User: A helical tyrosine on the target, Stage III sporulation protein AB from Faecalibacterium, sits against the light chain of this antibody Fv.

Target: MSAAALRWAAAALLAVCGFCAGDARRQKLARRRRTLEQTIALLTRLRQEIAYRRTDLGQLYRTLAAEYSPGDSLGRAMKKAECFAGMQPPADLSLEEAACFAVCFGQLGRTDAGRACAQLDYYLRRFGVFLEKAREEERLSASMDRRLGLAAGAILGLLVL

Starting design: VH: EVQLVQSGAEVKKPGESLKISCKGSGYTFKYFLIGWVRQMPGKGLEWMGYINPAKGLTRYSEKFKVQVTISADKSISTAYLQWSSLKASDTAMYYCARIPSFYYVLGGPFVWGQGTLVTVSS VL: DIVMTQTPLSLSVTPGQPASISCRSSQSLLDSNGFTMLHWYLQKPGQSPQLLIYEVSNRASGVPDRFSGSGSGTDFTLKISRVEAEDVGVYYCMQTLQSPPTFGQGTKVEIK

In silico complex, binder last:
Amino acid sequence: MSAAALRWAAAALLAVCGFCAGDARRQKLARRRRTLEQTIALLTRLRQEIAYRRTDLGQLYRTLAAEYSPGDSLGRAMKKAECFAGMQPPADLSLEEAACFAVCFGQLGRTDAGRACAQLDYYLRRFGVFLEKAREEERLSASMDRRLGLAAGAILGLLVL
Amino acid sequence: EVQLVQSGAEVKKPGESLKISCKGSGYTFKYFLIGWVRQMPGKGLEWMGYINPAKGLTRYSEKFKVQVTISADKSISTAYLQWSSLKASDTAMYYCARIPSFYYVLGGPFVWGQGTLVTVSS
Amino acid sequence: DIVMTQTPLSLSVTPGQPASISCRSSQSLLDSNGFTMLHWYLQKPGQSPQLLIYEVSNRASGVPDRFSGSGSGTDFTLKISRVEAEDVGVYYCMQTLQSPPTFGQGTKVEIK
Repeated sequence: MSAAALRWAAAALLAVCGFCAGDARRQKLARRRRTLEQTIALLTRLRQEIAYRRTDLGQLYRTLAAEYSPGDSLGRAMKKAECFAGMQPPADLSLEEAACFAVCFGQLGRTDAGRACAQLDYYLRRFGVFLEKAREEERLSASMDRRLGLAAGAILGLLVL
Repeated sequence: EVQLVQSGAEVKKPGESLKISCKGSGYTFKYFLIGWVRQMPGKGLEWMGYINPAKGLTRYSEKFKVQVTISADKSISTAYLQWSSLKASDTAMYYCARIPSFYYVLGGPFVWGQGTLVTVSS
Repeated sequence: DIVMTQTPLSLSVTPGQPASISCRSSQSLLDSNGFTMLHWYLQKPGQSPQLLIYEVSNRASGVPDRFSGSGSGTDFTLKISRVEAEDVGVYYCMQTLQSPPTFGQGTKVEIK
């Protein structure tokens, strides 16, 4: 293989690495957004089930835990715990989101159904605000991070040539 | 179960230093702020300040900014309030509290410690 | 700092009768996300403060239905529909919209 071919291959690799580094931050923000969406879906389902009053929380926990993929951080958190109060906040969440998660789930099962539904409605509103902000943050960083990574990689690639 | 356990009552003389503690258990310490509240004898509650243990950031109310130091040790889930030189006017009950962040966690348990009585007299 | 003003500062109530405590803030407690950052605490004699009501009207876990909160903007009210002996203590409103959080002066509730 010629020296020129090796230099072009190295330059191309540097450009690709720059793009991938920029895209990694976008993927991290996407995982956080997805975890927030799944948390809202879980809380919505809990609200529906508690309003109906058909199932104790222990049985409901086991049923819902089976519905989430272990590939998702929320699914992993549910599989590690035995009940809603024992769930650790998924690692994707910010510190503020994690604190809200811990308080929300830690209080389940301590009140009657009417108060439990009112509490879930409050936390659904709180997580709705978190999701809105996460979506905006993801949108604003989406093309910028990849563009900056590609540009940096391309600059380094030109230095190799 | 979430608990905040404070160090015991203290009797001190003016000019002495003091460091009181607040140990959290039953929750993940780094996810919450720890605040300190003073209650002088027969008086109401006064906010002193807080620490964000995850970031080590502190905020003090202006009244207490130079009078006390707030710190935390994440490894043992403990927050501290300390004076370098006590005054008789520091005689009060001091509470720690687990505080939701300003922006979003206000429906959660405002868990309070049992209080630490500090008496400063000659 | 946001100033919180409670009225009355002392209240003597016959058991079974209603009680009402007012709290006024020096500025609106509504945040940009639509949450009103006003809370009510009870400090029973010899105890730490305990949360009664968060964000104007939401009862904390374990708080009886006889406690209710209302209000908006700068004017807030805590009501006890029927005062019981266990309700004696000092009631505080607290804002958490701005740092530093601030408390009202307290309202001492006693039984006649």

How should I read the variants?

Reply: Every structure and outcome comes from a computer model of the interface, not from measurement. Numbering is sequential along each chain rather than by an antibody scheme, making that tyrosine target Tyr122. Each variant is compared with the template, the best design so far.

User: Heavy-chain Tyr103 grazes target Arg126. Light-chain Glu55 forms a salt bridge with that arginine, and both touches and hydrogen-bonds to target Tyr122. Would Tyr103Gln with Glu55Tyr strengthen the grip?

Reply: No, the predicted grip is far weaker, with no reliable pose. Losing the salt bridge is a plausible cause, though the swaps cannot be judged separately.

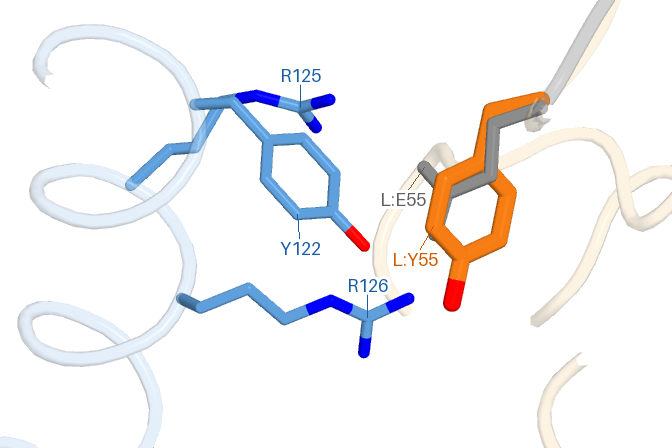
Light-chain Glu55Tyr is overlaid near target Tyr122, Arg125 and Arg126, with the old side chain gray, the new one orange and target residues blue. Only one of the repeated predictions is pictured each time, with dashes for its possible hydrogen bonds; the text follows the consensus of the predictions, so the two can differ.

User: Heavy-chain Phe32, in CDR-H1, rests on target Val103. Does Phe32Tyr undermine what the template does well?

Reply: Yes, it badly undermines predicted binding, leaving the antibody's placement uncertain. Tyrosine adds only a hydroxyl, so this nonpolar spot may lack room or a partner for it.

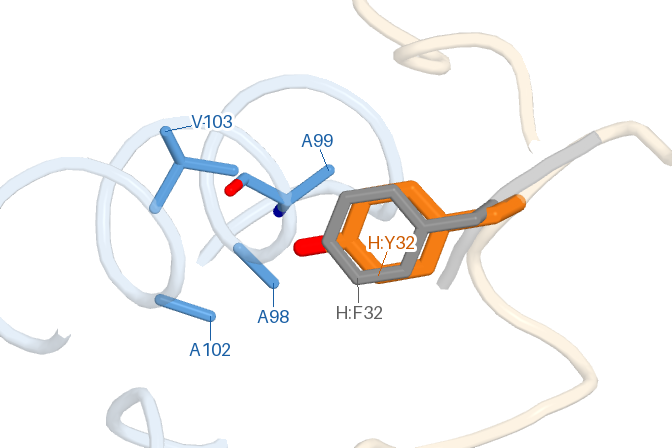
Heavy-chain Phe32Tyr is overlaid near target Ala98, Ala99, Ala102 and Val103.

User: Return to heavy-chain Tyr103 and light-chain Glu55, both beside target Arg126. Describe how a variant with Tyr103His and Glu55Arg binds compared with the template.

Reply: It is predicted to bind far more weakly, and its contacts cannot be trusted. A positive charge replacing the glutamate could repel target Arg126, although the histidine may contribute.

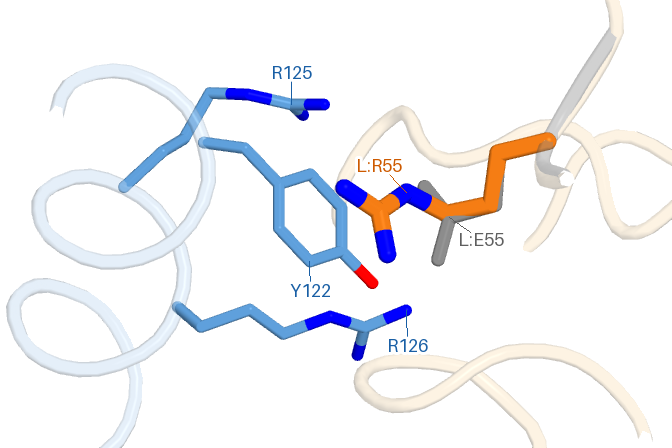
Light-chain Glu55Arg is overlaid near target Tyr122, Arg125 and Arg126.

User: Heavy-chain Tyr31, in CDR-H1, covers target Pro89, Leu95, Ala98 and Ala99. Would Tyr31Met strengthen the grip, together with light-chain Glu55Val at the salt bridge?

Reply: No, the modelled grip weakens sharply and no dependable pose emerges. Flexible methionine may cover that hydrophobic patch less well than a ring, and valine cannot make glutamate's polar bonds. Either could be responsible.

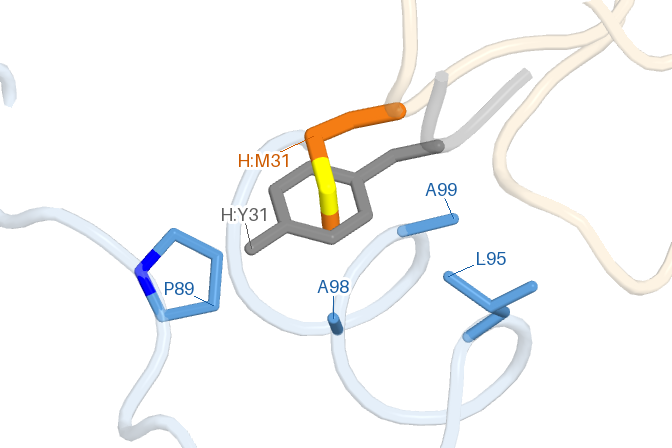
Heavy-chain Tyr31Met is overlaid near target Pro89, Leu95, Ala98 and Ala99.

User: Does heavy-chain Tyr31His, on that same patch, undermine the template when paired with heavy-chain Tyr103Arg, where the ring brushes target Arg126?

Reply: Yes, predicted binding suffers greatly, and the pose is unresolved. Histidine may be too small and polar for the patch, while the new arginine may face a like charge.

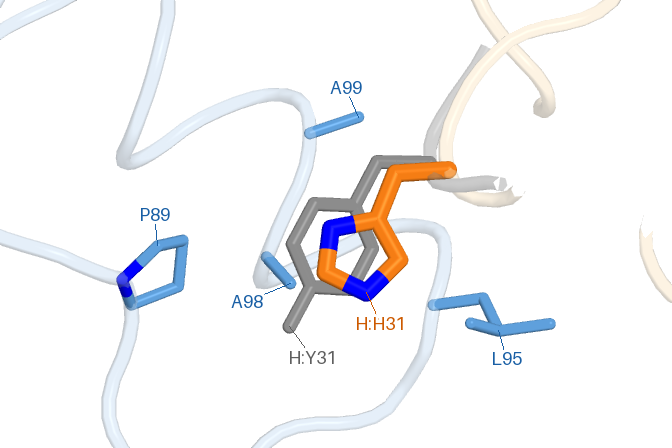
Heavy-chain Tyr31His is overlaid near target Pro89, Leu95, Ala98 and Ala99.

User: Light-chain Phe35, in CDR-L1, nestles against target Tyr122, Arg125, Arg126 and Val129. How does the Phe35Asn variant compare?

Reply: It is expected to bind far more weakly, with no convincing placement. This lone swap suggests that the ring matters: it can lie against tyrosine, valine and the carbon stems of arginines, a surface that small, polar asparagine would cover poorly.

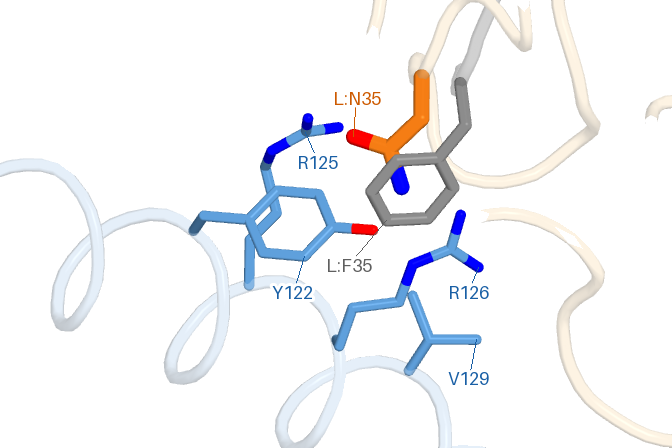
Light-chain Phe35Asn is overlaid near target Tyr122, Arg125, Arg126 and Val129.

User: Light-chain Arg59, in CDR-L2, sits near target Arg115, another positive charge. Would Arg59Leu strengthen the grip, along with heavy-chain Tyr31Val on the hydrophobic patch?

Reply: No, the computed grip is much weaker, with no trustworthy pose. Valine may be too short to span the patch, but this pair alone cannot show that. The starting design remains the template.

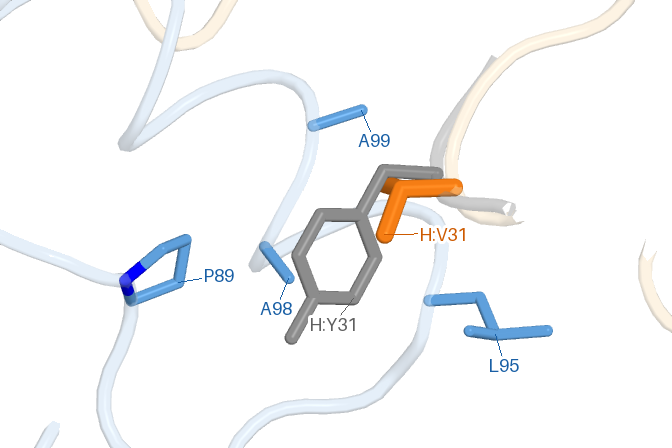
Heavy-chain Tyr31Val is overlaid near target Pro89, Leu95, Ala98 and Ala99.

User: Does light-chain Arg59Leu alone, beside target Arg115, undermine the template?

Reply: No, it builds on it, improving predicted binding. Leucine lies against target Arg115, and light-chain Ala60 gains a backbone hydrogen bond to that residue. Relief of charge repulsion is the likely reason. This also implicates heavy-chain Tyr31Val in the previous loss. Arg59Leu joins the template.

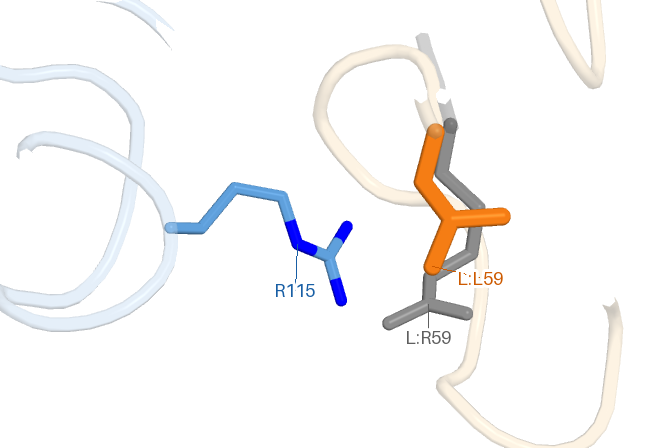
Light-chain Arg59Leu is shown with target Arg115.

User: In this template, heavy-chain Tyr103 and Phe110, both in CDR-H3, have no consistent target contact. Describe how a variant with Tyr103Asp and Phe110Asp binds.

Reply: It is predicted to bind far more tightly, and both swaps are carried forward. Heavy-chain Asp103 forms a salt bridge with target Lys133 and touches target Glu96 despite their shared negative charge. Heavy-chain Asp110 makes no lasting contact.

Elsewhere, heavy-chain Lys30 now meets target Leu95, and heavy-chain Tyr104 hydrogen-bonds to target Arg126. Hydrogen bonds from heavy-chain Thr28 to target Gln88 and from light-chain Ala60 to target Arg115 disappear. The new salt bridge is an appealing explanation, but neither swap is tested alone.

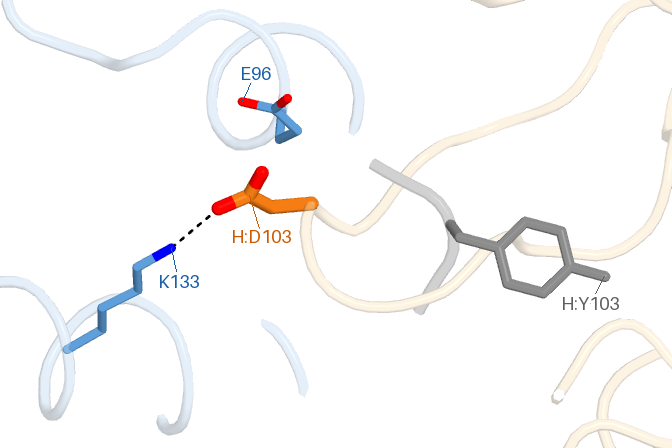
Heavy-chain Tyr103Asp is shown with target Glu96 and Lys133, the old binder laid onto the new pose.

User: Light-chain Leu59 leans on target Arg115. Would Leu59Glu strengthen the grip?

Reply: No, predicted binding stays roughly where it is. Glutamate keeps the contact and adds a salt bridge to target Arg115, whose benefit may be offset by the cost of shedding water. Removing the positive charge seems to matter more than reversing it. Leucine stays.

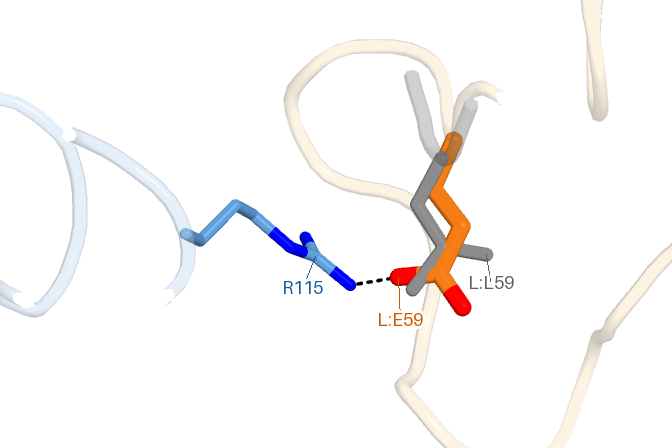
Light-chain Leu59Glu is shown with target Arg115.

User: Heavy-chain Phe102 presses against target Cys100 and Arg126, while heavy-chain Asp110 has no regular target partner. Does Phe102Tyr with Asp110Tyr undermine the template?

Reply: Yes, modelled binding drops steeply, without a credible pose. The added hydroxyl may fit poorly near the cysteine, or replacing the aspartate may disturb CDR-H3. The pair leaves that open.

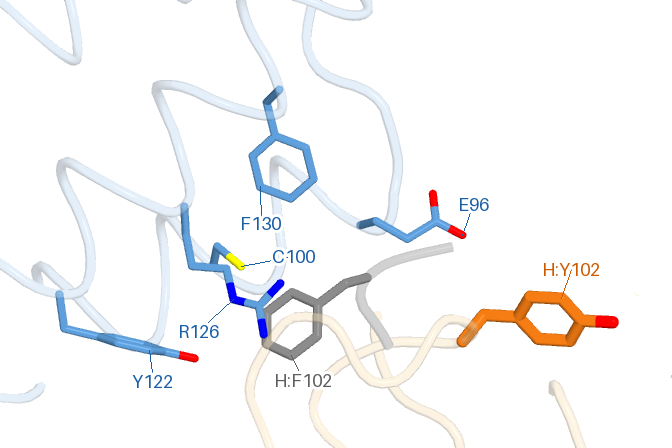
Heavy-chain Phe102Tyr is overlaid near target Glu96, Cys100, Tyr122, Arg126 and Phe130.

User: Light-chain Glu55 still bonds to target Tyr122 and Arg126. How does Glu55Trp alone compare with the template?

Reply: It binds far more weakly in the prediction, which cannot place it reliably. Tryptophan adds bulk and removes the negative charge. Every replacement tried here belongs to a much poorer variant, consistent with a need for the carboxylate.

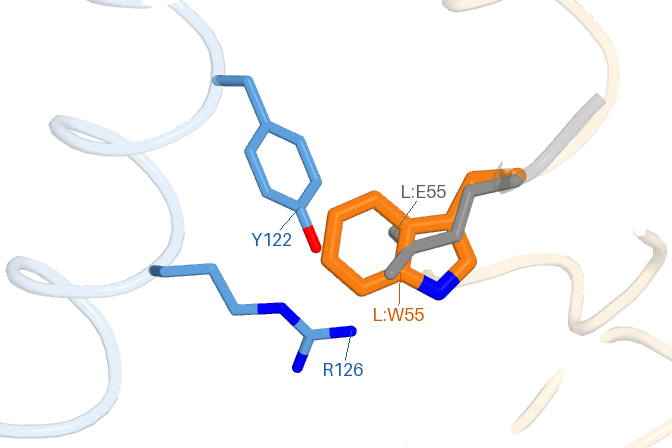
Light-chain Glu55Trp is overlaid near target Tyr122 and Arg126.

User: Light-chain Gly34, in CDR-L1, has a backbone hydrogen bond with target Arg125. Would Gly34Thr strengthen the grip, combined with heavy-chain Tyr31Asp on the patch around target Leu95?

Reply: No, the predicted grip weakens greatly, and the pose is doubtful. Aspartate would put a charge against a nonpolar surface, and branched threonine might strain the light-chain loop.

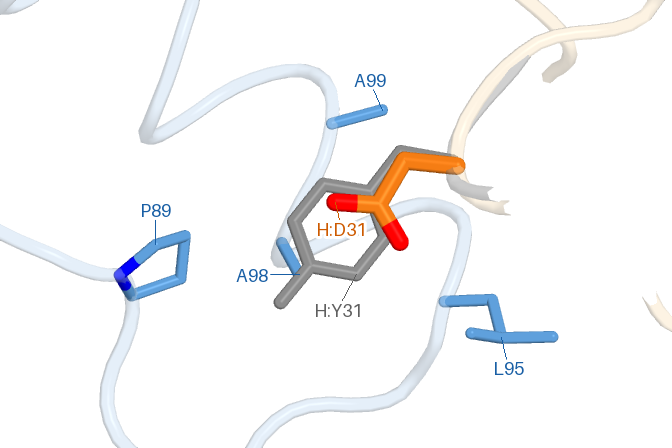
Heavy-chain Tyr31Asp is overlaid near target Pro89, Leu95, Ala98 and Ala99.

User: Does light-chain Gly34Gln alone, at that bond to target Arg125, undermine the template?

Reply: No, its computed binding keeps pace. The backbone hydrogen bond survives, presumably because it needs no particular side chain. Glycine appears replaceable, but the template keeps it.

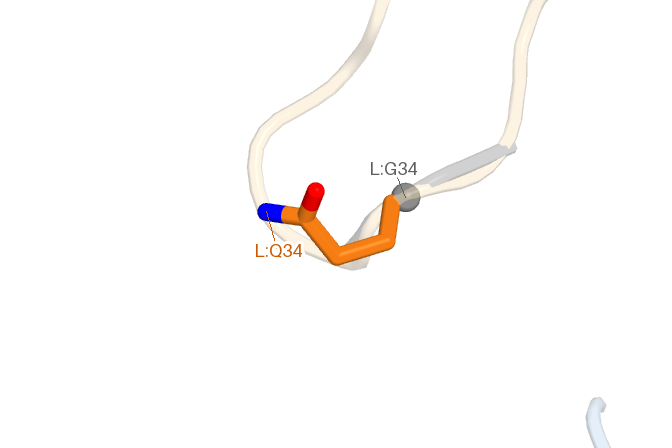
Light-chain Gly34Gln is shown with no target residue close enough to draw.

User: Light-chain Phe35 and light-chain Tyr54, a framework residue, both lie against target Tyr122. Describe how a variant with Phe35Val and Tyr54Asp binds.

Reply: It is expected to bind much more weakly than the template, with no clear pose. Removing both rings probably strips packing from around target Tyr122. Losing the phenylalanine could suffice, as the earlier asparagine swap suggests, so the framework tyrosine's own importance is unsettled.

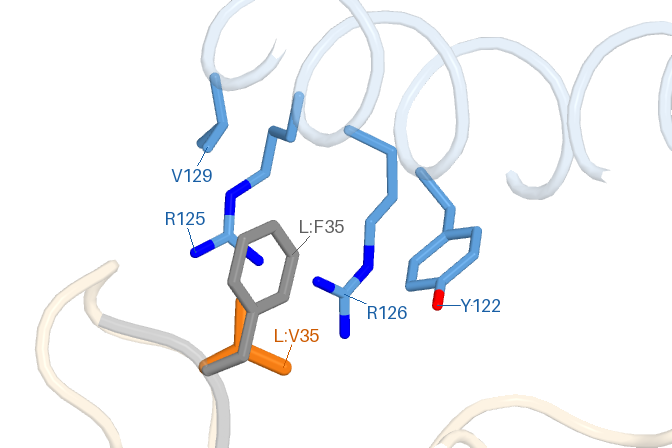
Light-chain Phe35Val is overlaid near target Tyr122, Arg125, Arg126 and Val129.

User: In CDR-H3, heavy-chain Pro100 makes no stable target contact, and heavy-chain Tyr104 hydrogen-bonds to target Arg126. Would Pro100Ala with Tyr104Gly strengthen the grip?

Reply: Yes, the pair strengthens predicted binding and enters the template. The alanine has no consistent contact either, while the glycine gives up the bond and only skims target Glu96. However, heavy-chain Ser101 gains a hydrogen bond to target Glu96, and heavy-chain Asp103 settles against target Lys133, its charge no longer crowding that glutamate. Heavy-chain Phe102 loses touch with target Cys100. Both swaps free the backbone, which may let the loop seat better, though neither can take sole credit.

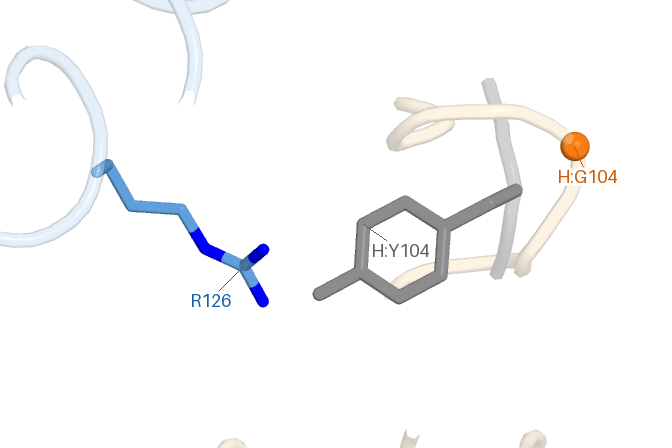
Heavy-chain Tyr104Gly is shown with target Arg126.

User: With heavy-chain Ser101 bonded to target Glu96 and light-chain Leu59 against target Arg115, does Ser101Thr with Leu59Phe undermine the template?

Reply: No, it keeps pace in predicted binding. Threonine retains the hydrogen bond and adds packing against target Glu96, and phenylalanine rests on target Arg115. Heavy-chain Phe102 regains target Cys100, while light-chain Phe35 loses target Val129. These shifts may cancel, and neither swap is kept.

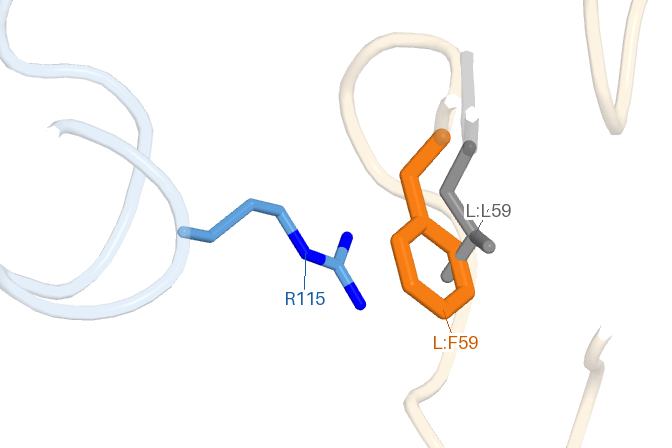
Light-chain Leu59Phe is shown with target Arg115.

User: Which design is best overall?

Reply: It carries light-chain Arg59Leu and heavy-chain Pro100Ala, Tyr103Asp, Tyr104Gly and Phe110Asp. It is predicted to bind far better than the start, with a confidently modelled interface.

Its sequence is: VH: EVQLVQSGAEVKKPGESLKISCKGSGYTFKYFLIGWVRQMPGKGLEWMGYINPAKGLTRYSEKFKVQVTISADKSISTAYLQWSSLKASDTAMYYCARIASFDGVLGGPDVWGQGTLVTVSS VL: DIVMTQTPLSLSVTPGQPASISCRSSQSLLDSNGFTMLHWYLQKPGQSPQLLIYEVSNLASGVPDRFSGSGSGTDFTLKISRVEAEDVGVYYCMQTLQSPPTFGQGTKVEIK

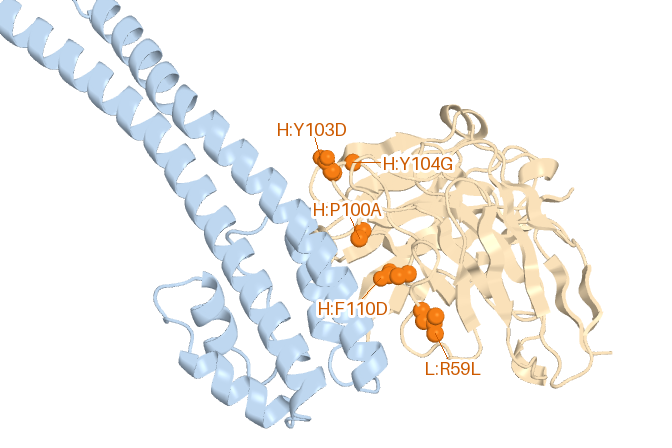
The whole final complex shows the target in pale blue, the binder in pale orange and side chains that differ from the start as orange spheres.

User: What does this target want from a binder?

Reply: The predictions favor aromatic rings on its nonpolar surfaces: heavy-chain Tyr31 over target Pro89, Leu95, Ala98 and Ala99, heavy-chain Phe32 against target Ala99 and Val103, and light-chain Phe35 among target Tyr122, Arg125, Arg126 and Val129. Light-chain Tyr54 and heavy-chain Phe102 add packing, though neither is tested alone.

They also favor acids facing its positive charges: light-chain Glu55 at target Arg126 and heavy-chain Asp103 at target Lys133, the latter introduced together with heavy-chain Asp110. Light-chain Asp65, never varied, pairs with target Arg115. Nearby, light-chain position 59 accepts leucine, glutamate or, in a paired swap, phenylalanine. Small residues at heavy-chain positions 100 and 104 together seem to help heavy-chain Ser101 reach target Glu96.

The predictions argue against arginine at light-chain position 59, a hydroxyl on heavy-chain Phe32, losing the acid of light-chain Glu55, and smaller or nonaromatic replacements for heavy-chain Tyr31 or light-chain Phe35.